The starting design is a 76-residue minibinder that lays two helices against HypA, a hydrogenase maturation factor from Vibrio sp. vnigr-6D03. Every structure and outcome here is a computed prediction, and none has been checked by experiment.

Target: MHEMSICESIVQTLDQQAQQQSFSRVKTVCLEIGQLASVEIDALTFCFDVVANDTIAHGAELVIERVAGSAWCEPCQRTVALEARYSPCQYCGSFGLLLTGGDEMRIKEVEVN

Starting binder: MRLPNDDDGDGALYDEAFEEMDEAFSAFLRYALRRIRRLRRDGRDDDDIEEAYSRLRAFVLAYNRLRKIFFRLLRN

In silico complex, binder last:
């Protein structure tokens, strides 16, 4: 998913929450973004500043929490750390590991006024 | 300018082209940001770096506006 589309989704979600919970300004948006997600953080942050400019999130601080990559290795019968999405298991060299964490992209927390 | 409607069954063709444009934009943005950071680390003047960010921001603003117009015209 492209950074512009992610930012549009974030703002759309914030607008929906604002209507439901009757707030009209967002001060901070905290995102969980996995280390293995196909997202460049610097590009996402730059886009968010632009996309949010005419919304309730104008000027909001974007806080990124990174989530470590992990995958299940069937030959090893264990969860292993994974630094890149398609890397082999560091213990046995197997490919095609089953991701168990680190590909998340979600809003964790929002600070409103 | 009048964009073609998808009533000719070409909606998938326009979606494909739009995805290619978004992918190219994303790739350029990532490259530009890395290049600017490299120039800053290499000692380029702060005023030059801020000008580069300002121009990049203007480009992203224009692209965001274009995306919104295209979505309204193509999906209505």

The binder's first helix runs past the target's His2, Glu3, Asp42 and Ala43. Its second lies along the target's Val50 and reaches Glu8, Asp49 and Asp54. Both touch the target's Met4 and Phe46. All substitutions are in the binder, and each mutant is built from and compared with the current lead, initially this design.

Q: Binder Asp22 touches target His2, Arg30 pairs with target Glu3, Arg44 is outside the interface, and Arg67 meets target Met4, Ser5 and Glu8. What follows from p.Asp22Ser, p.Arg30Gln, p.Arg44Ala and p.Arg67His?

A: They are predicted to impair binding greatly. Gln30 keeps a hydrogen bond to target Glu3, but Ser22 only grazes the target and His67 loses hold. Giving up salt bridges to this acidic surface probably contributes.

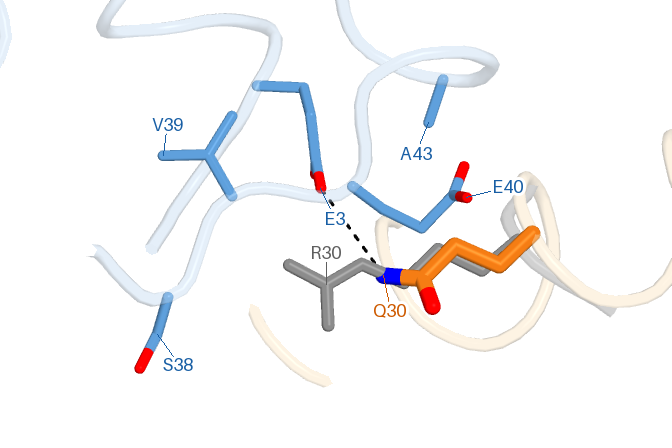
Binder p.Arg30Gln near target Glu3 and Glu40, with the old side chain gray, the new one orange and target residues blue. These views use one predicted model apiece and draw its polar contacts as dashes; some don't hold up in repeat predictions, and the text doesn't count them.

Q: Binder Leu29 rests on target Ala43 and Phe46, Arg37 pairs with target Asp42, and Leu61 touches target Val50. How do p.Leu29Lys, p.Arg37Leu and p.Leu61Tyr fare?

A: The set is predicted to be very harmful, and no reliable binding arrangement emerges. Placing a charge on the nonpolar patch while removing one beside an acid is a plausible cause.

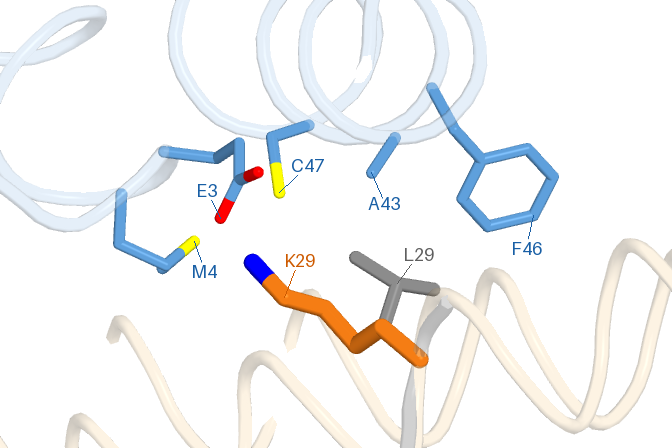
Binder p.Leu29Lys, overlaid on the earlier pose, near target Ala43 and Phe46.

Q: Binder Leu29 and Leu33 cover target Ala43 and Phe46, with Leu33 also touching target Asp42 and Tyr53 grazing Phe46. What about p.Leu29Tyr, p.Leu33Asp and p.Tyr53Asp?

A: Predicted binding is badly impaired, and the binder cannot be placed with confidence. Aspartates would cover an aromatic ring poorly and may be repelled by target Asp42.

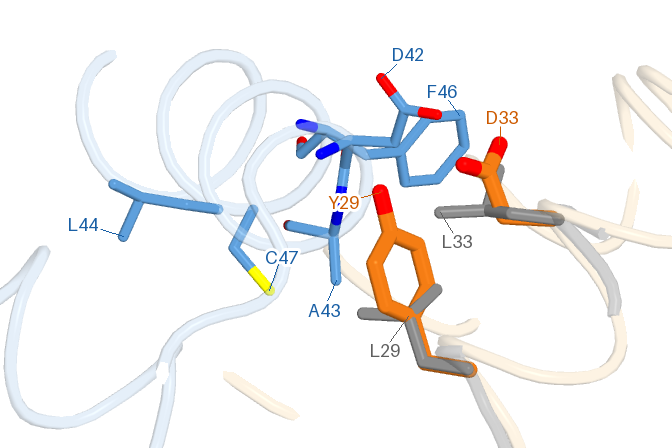
Binder p.Leu29Tyr and p.Leu33Asp, overlaid on the earlier pose, near target Asp42, Ala43 and Phe46.

Q: Binder Glu23 touches target His2, Arg34 brushes target Glu40, Asn64 touches target Met4, and Arg67 meets target Met4, Ser5 and Glu8. What do p.Glu23Asp, p.Arg34Lys, p.Asn64Arg and p.Arg67Tyr do?

A: This mutant is predicted to improve binding and becomes the current lead. Arg64 lies along target Met4 and Val51 and forms salt bridges with target Glu8 and Asp54. Tyr67 rests on target Met4, Ser5 and Glu8, Asp23 hydrogen-bonds to target His2, and Lys34 makes no lasting contact. Arginine's long stem and charged tip seem suited to this partly nonpolar, partly acidic spot, though no substitution is isolated.

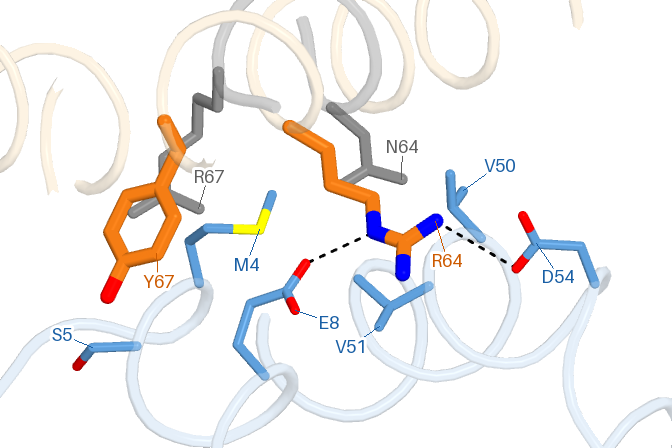
Binder p.Asn64Arg and p.Arg67Tyr near target Met4, Glu8 and Asp54.

Q: In the current lead, Arg30 bonds to target Glu3 and the backbone of target Ser38, Tyr63 touches target Met4, and Lys68 touches target Glu8. What comes of p.Arg30Met, p.Tyr63Arg and p.Lys68Phe?

A: A large loss of binding is predicted. Met30 lies against target Glu40, Asp42 and Ala43 but cannot replace arginine's polar bonds. Arg63 hardly reaches target Met4, and both Phe68 and the unchanged Tyr67 lose contact, so the cost may be spread over both helices.

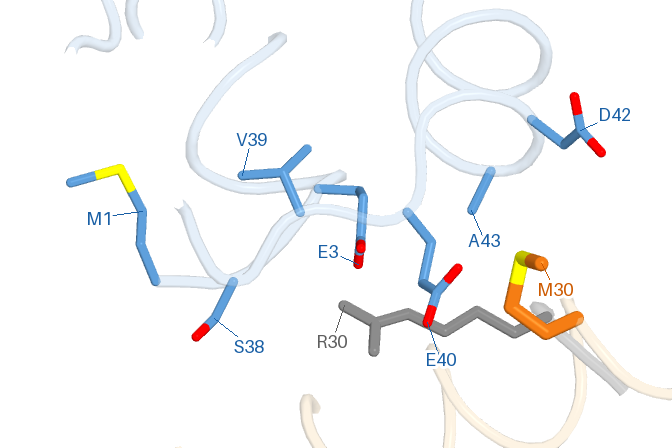
Binder p.Arg30Met near target Glu3, Ser38 and Glu40.

Q: Binder Leu33 and Tyr53 both touch target Phe46, and Leu61 touches target Val50. How do p.Leu33Phe, p.Tyr53Lys and p.Leu61Met compare?

A: They are predicted to be harmful. Phe33 and Met61 keep the old contacts, but Lys53 only skims target Phe46, and binder Leu29 loses it. Poorer coverage of that ring may be responsible.

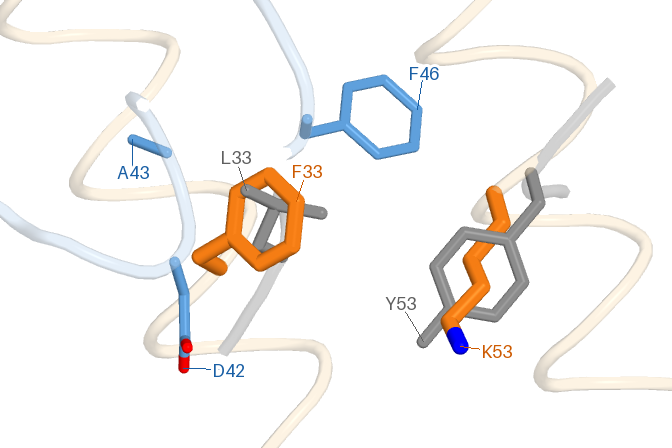
Binder p.Leu33Phe and p.Tyr53Lys near target Ala43 and Phe46.

Q: Binder Arg37 and Arg57 pair with target Asp42 and Asp49 respectively, Val60 sits on target Phe46, Cys47 and Val50, and Tyr67 covers target Met4, Ser5 and Glu8. What happens with p.Arg37Lys, p.Arg57Thr, p.Val60Thr and p.Tyr67Ser?

A: The combination is predicted to impair binding. Lys37 retains its salt bridge, but Thr57 loses target Asp49, Thr60 loses target Cys47, and Ser67 disengages. The shorter side chains at 57 and 67 probably cannot span the gap.

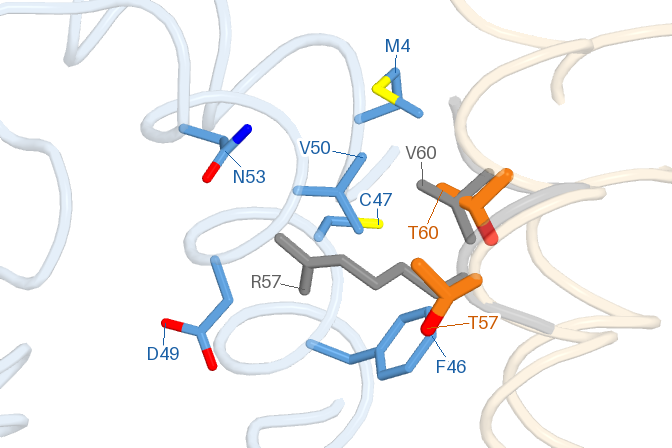
Binder p.Val60Thr and p.Arg57Thr near target Phe46, Asp49 and Val50.

Q: Binder Asp6 sits in a loop without lasting target contact, Asp23 hydrogen-bonds to target His2, and Tyr67 covers target Met4, Ser5 and Glu8. What is the effect of p.Asp6Gly, p.Asp23Glu and p.Tyr67Arg?

A: They are predicted to be helpful, and this mutant takes over as the current lead. Positions 23 and 67 regain their starting residues, with Glu23 touching target His2 and Arg67 touching only target Met4; Gly6 stays unengaged. The contacts do not explain the gain, though a more positive binder may suit this acidic site.

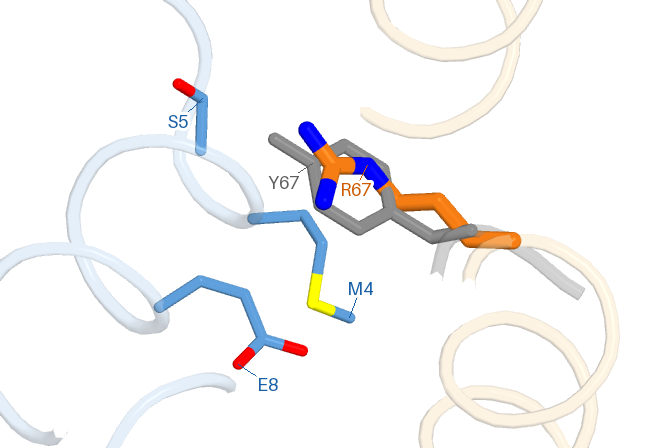
Binder p.Tyr67Arg near target Met4, Ser5 and Glu8.

Q: Binder Val60 sits on target Phe46, Cys47 and Val50, Leu61 on that same Val50, and Arg67 on target Met4. Where do p.Val60Leu, p.Leu61Val and p.Arg67Lys lead?

A: Binding is predicted to suffer. Leu60 now reaches target Met4, which Lys67 also touches, while Val61 nearly loses target Val50. The binder shifts and its Arg64 lets go of target Asp54, suggesting that redistributing bulk upsets the fit.

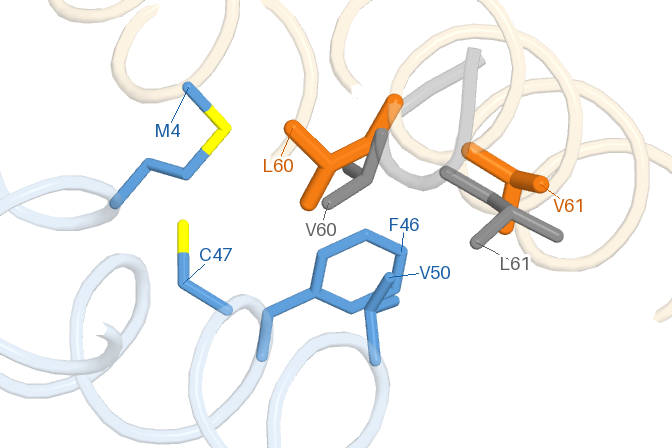
Binder p.Val60Leu and p.Leu61Val near target Met4, Phe46 and Val50.

Q: Binder Glu23 touches target His2, Leu29 target Ala43 and Phe46, and Arg67 target Met4. How about p.Glu23Lys, p.Leu29Ala and p.Arg67Met?

A: The predicted harm is severe, with no trustworthy pose. Alanine probably leaves a gap over the nonpolar patch. Every replacement of Leu29 so far gives this result, though always alongside other substitutions.

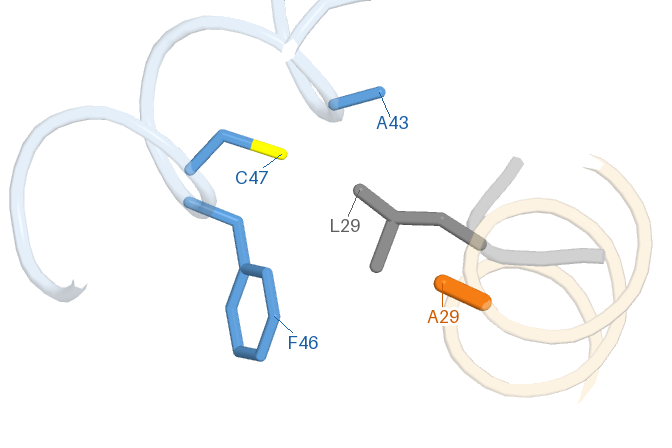
Binder p.Leu29Ala, overlaid on the earlier pose, near target Ala43 and Phe46.

Q: Binder Glu19 hydrogen-bonds to target His2, Lys68 grazes target Glu8, and Arg72 has no lasting contact. What do p.Glu19Asp, p.Lys68Arg and p.Arg72Ala bring?

A: They are predicted to be harmless but no improvement, so they are not kept. Arg68 pairs with target Glu8, and the pose shifts, with the binder's Met1 meeting target Thr13, Gln17 and Ile107. Asp19 loses its hydrogen bond and binder Arg57 its salt bridge, so gains and losses may cancel.

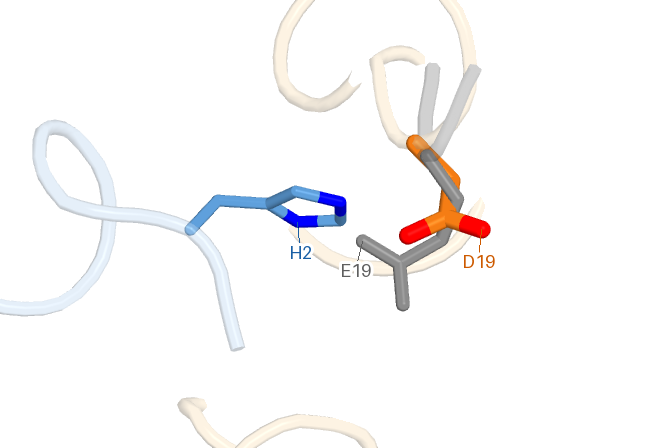
Binder p.Glu19Asp near target His2.

Q: Binder Asp22 and Glu23 flank target His2, Tyr53 touches target Phe46, and Lys68 grazes target Glu8. What results from p.Asp22His, p.Glu23Arg, p.Tyr53Trp and p.Lys68Arg?

A: The mutant is predicted to impair binding sharply. His22, Arg23 and Trp53 keep their partners, while Arg68 finds none. Some packing loosens elsewhere, but the contacts poorly explain so large a drop. Target His2 may prefer acidic neighbours.

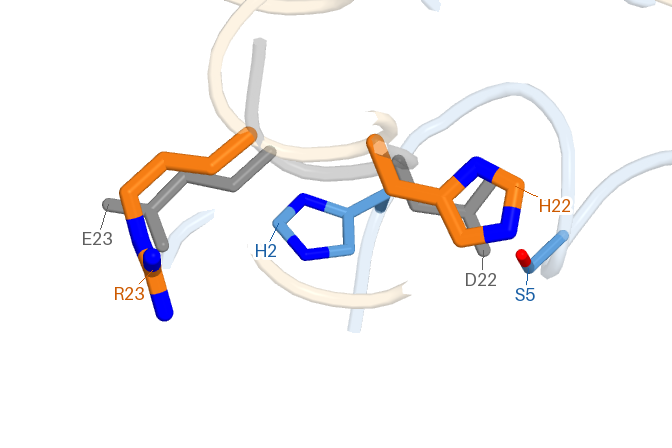
Binder p.Asp22His and p.Glu23Arg near target His2 and Ser5.

Q: Binder Phe25 touches target Met4, Tyr53 touches target Phe46, Arg57 pairs with target Asp49, and Arg64 with target Glu8 and Asp54. How do p.Phe25Trp, p.Tyr53Leu, p.Arg57Ala and p.Arg64Ala perform?

A: Together they are predicted to be harmful. Trp25 adds contact with target Cys47, but Leu53 scarcely reaches target Phe46, and the alanines keep only some nonpolar contact. The lost salt bridges likely outweigh the extra packing.

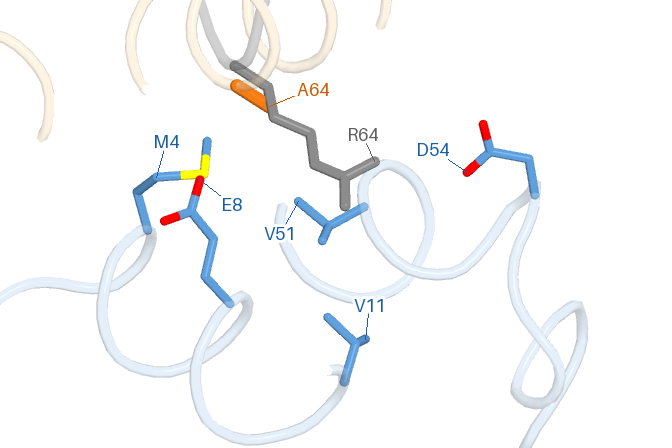
Binder p.Arg64Ala near target Met4, Glu8 and Asp54.

Q: Binder Arg30, Arg37 and Arg57 pair with target Glu3, Asp42 and Asp49 respectively, and Leu61 touches target Val50. What follows p.Arg30Glu, p.Arg37Lys, p.Arg57Leu and p.Leu61Phe?

A: Predicted binding falls steeply. The pose shifts, Lys37 keeps its bridge and Phe61 reaches target Asn53, but Leu57 loses target Asp49. Glu30 sits close to target Glu3, probably turning attraction into repulsion.

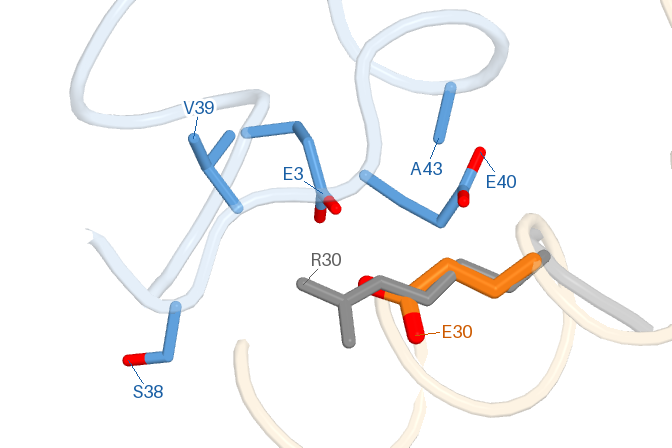
Binder p.Arg30Glu near target Glu3 and Glu40.

Q: Binder Glu23 touches target His2, Leu33 and Leu56 touch target Phe46, and Arg37 pairs with target Asp42. What of p.Glu23Met, p.Leu33Phe, p.Arg37Tyr and p.Leu56Lys?

A: These are predicted to be highly harmful, leaving the binder's placement uncertain. Phe33 is compatible with a defined pose in an earlier mutant, so suspicion falls more on the charge beside target Phe46 and the missing partner for target Asp42.

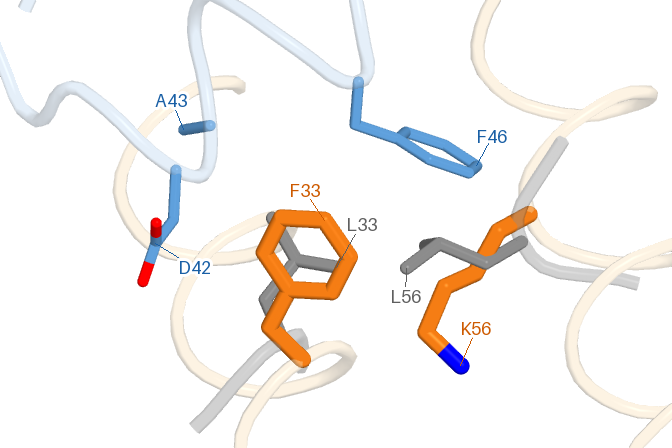
Binder p.Leu33Phe and p.Leu56Lys, overlaid on the earlier pose, near target Asp42 and Phe46.

Q: Binder Glu19 hydrogen-bonds to target His2, Tyr53 and Leu56 touch target Phe46, and Leu61 touches target Val50. How do p.Glu19Gly, p.Tyr53Phe, p.Leu56Glu and p.Leu61Met turn out?

A: They are predicted to impair binding. Gly19 loses the hydrogen bond, while the others keep their partners in a shifted pose. Binder Lys34 gains a salt bridge to target Glu40 as Arg57 loses its own. Glu56 is probably a poor neighbour for the nonpolar ring.

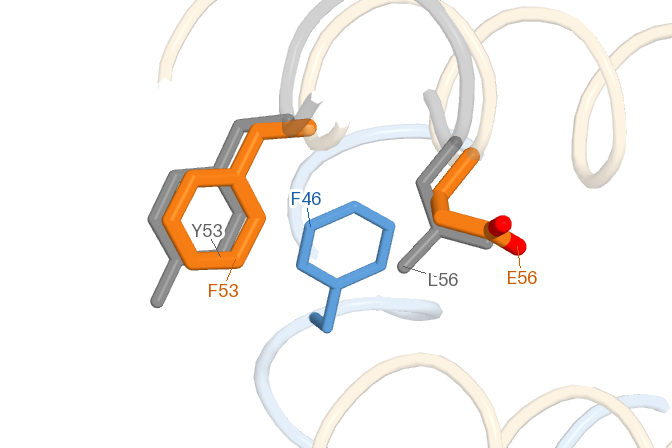
Binder p.Tyr53Phe and p.Leu56Glu near target Phe46.

Q: Binder Met1 and Arg65 have no lasting target contact, and Lys68 grazes target Glu8. What do p.Met1Asn, p.Arg65Asp and p.Lys68Arg change?

A: Predicted binding is essentially unchanged, and the current lead stays. In a shifted pose, Asn1 makes a backbone hydrogen bond with target Ile107. Arg68 pairs with target Glu8 as binder Arg64 gives up that bridge, which looks like a simple exchange.

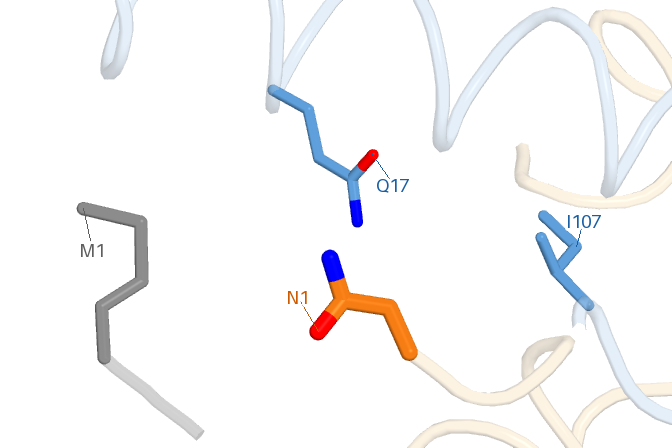
Binder p.Met1Asn near target Gln17 and Ile107, with the old binder overlaid on the new pose.

The best design overall is the current lead, which differs from the start by p.Asp6Gly, p.Arg34Lys and p.Asn64Arg. It is predicted to bind far better, with a confidently modelled interface. Of these residues only Arg64 steadily contacts the target, making it the likeliest contributor, although it is never tested alone.

Final binder: MRLPNGDDGDGALYDEAFEEMDEAFSAFLRYALKRIRRLRRDGRDDDDIEEAYSRLRAFVLAYRRLRKIFFRLLRN

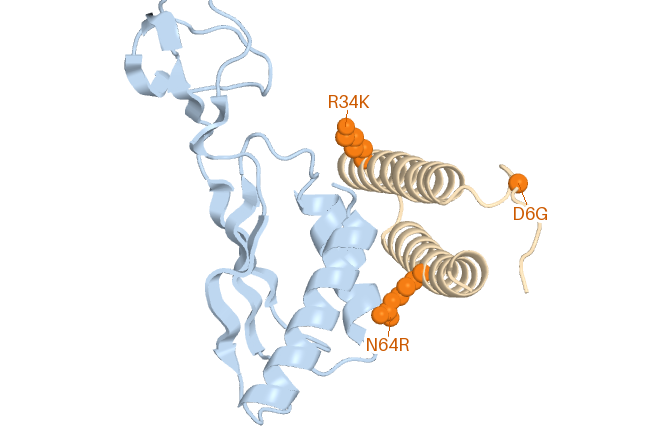
The final complex, with the target pale blue, the binder pale orange and side chains that differ from the start as orange spheres.

The predictions favor a closely fitted nonpolar centre. Binder Leu29, Leu33, Tyr53, Leu56, Val60 and Leu61 cover the target's Ala43, Phe46, Cys47 and Val50, while binder Phe25 and Tyr63 meet target Met4. Around this they favor long, positive side chains: Arg30 for target Glu3, Arg37 for target Asp42, Arg57 for target Asp49, and Arg64 for target Glu8 and Asp54. Acidic binder residues at 19, 22 and 23 appear to suit target His2. Because substitutions come in groups, each preference is an inference, but the predictions argue against charges on the central patch, resizing its leucines and valine, shortening the bridging arginines, or setting an acid opposite target Glu3.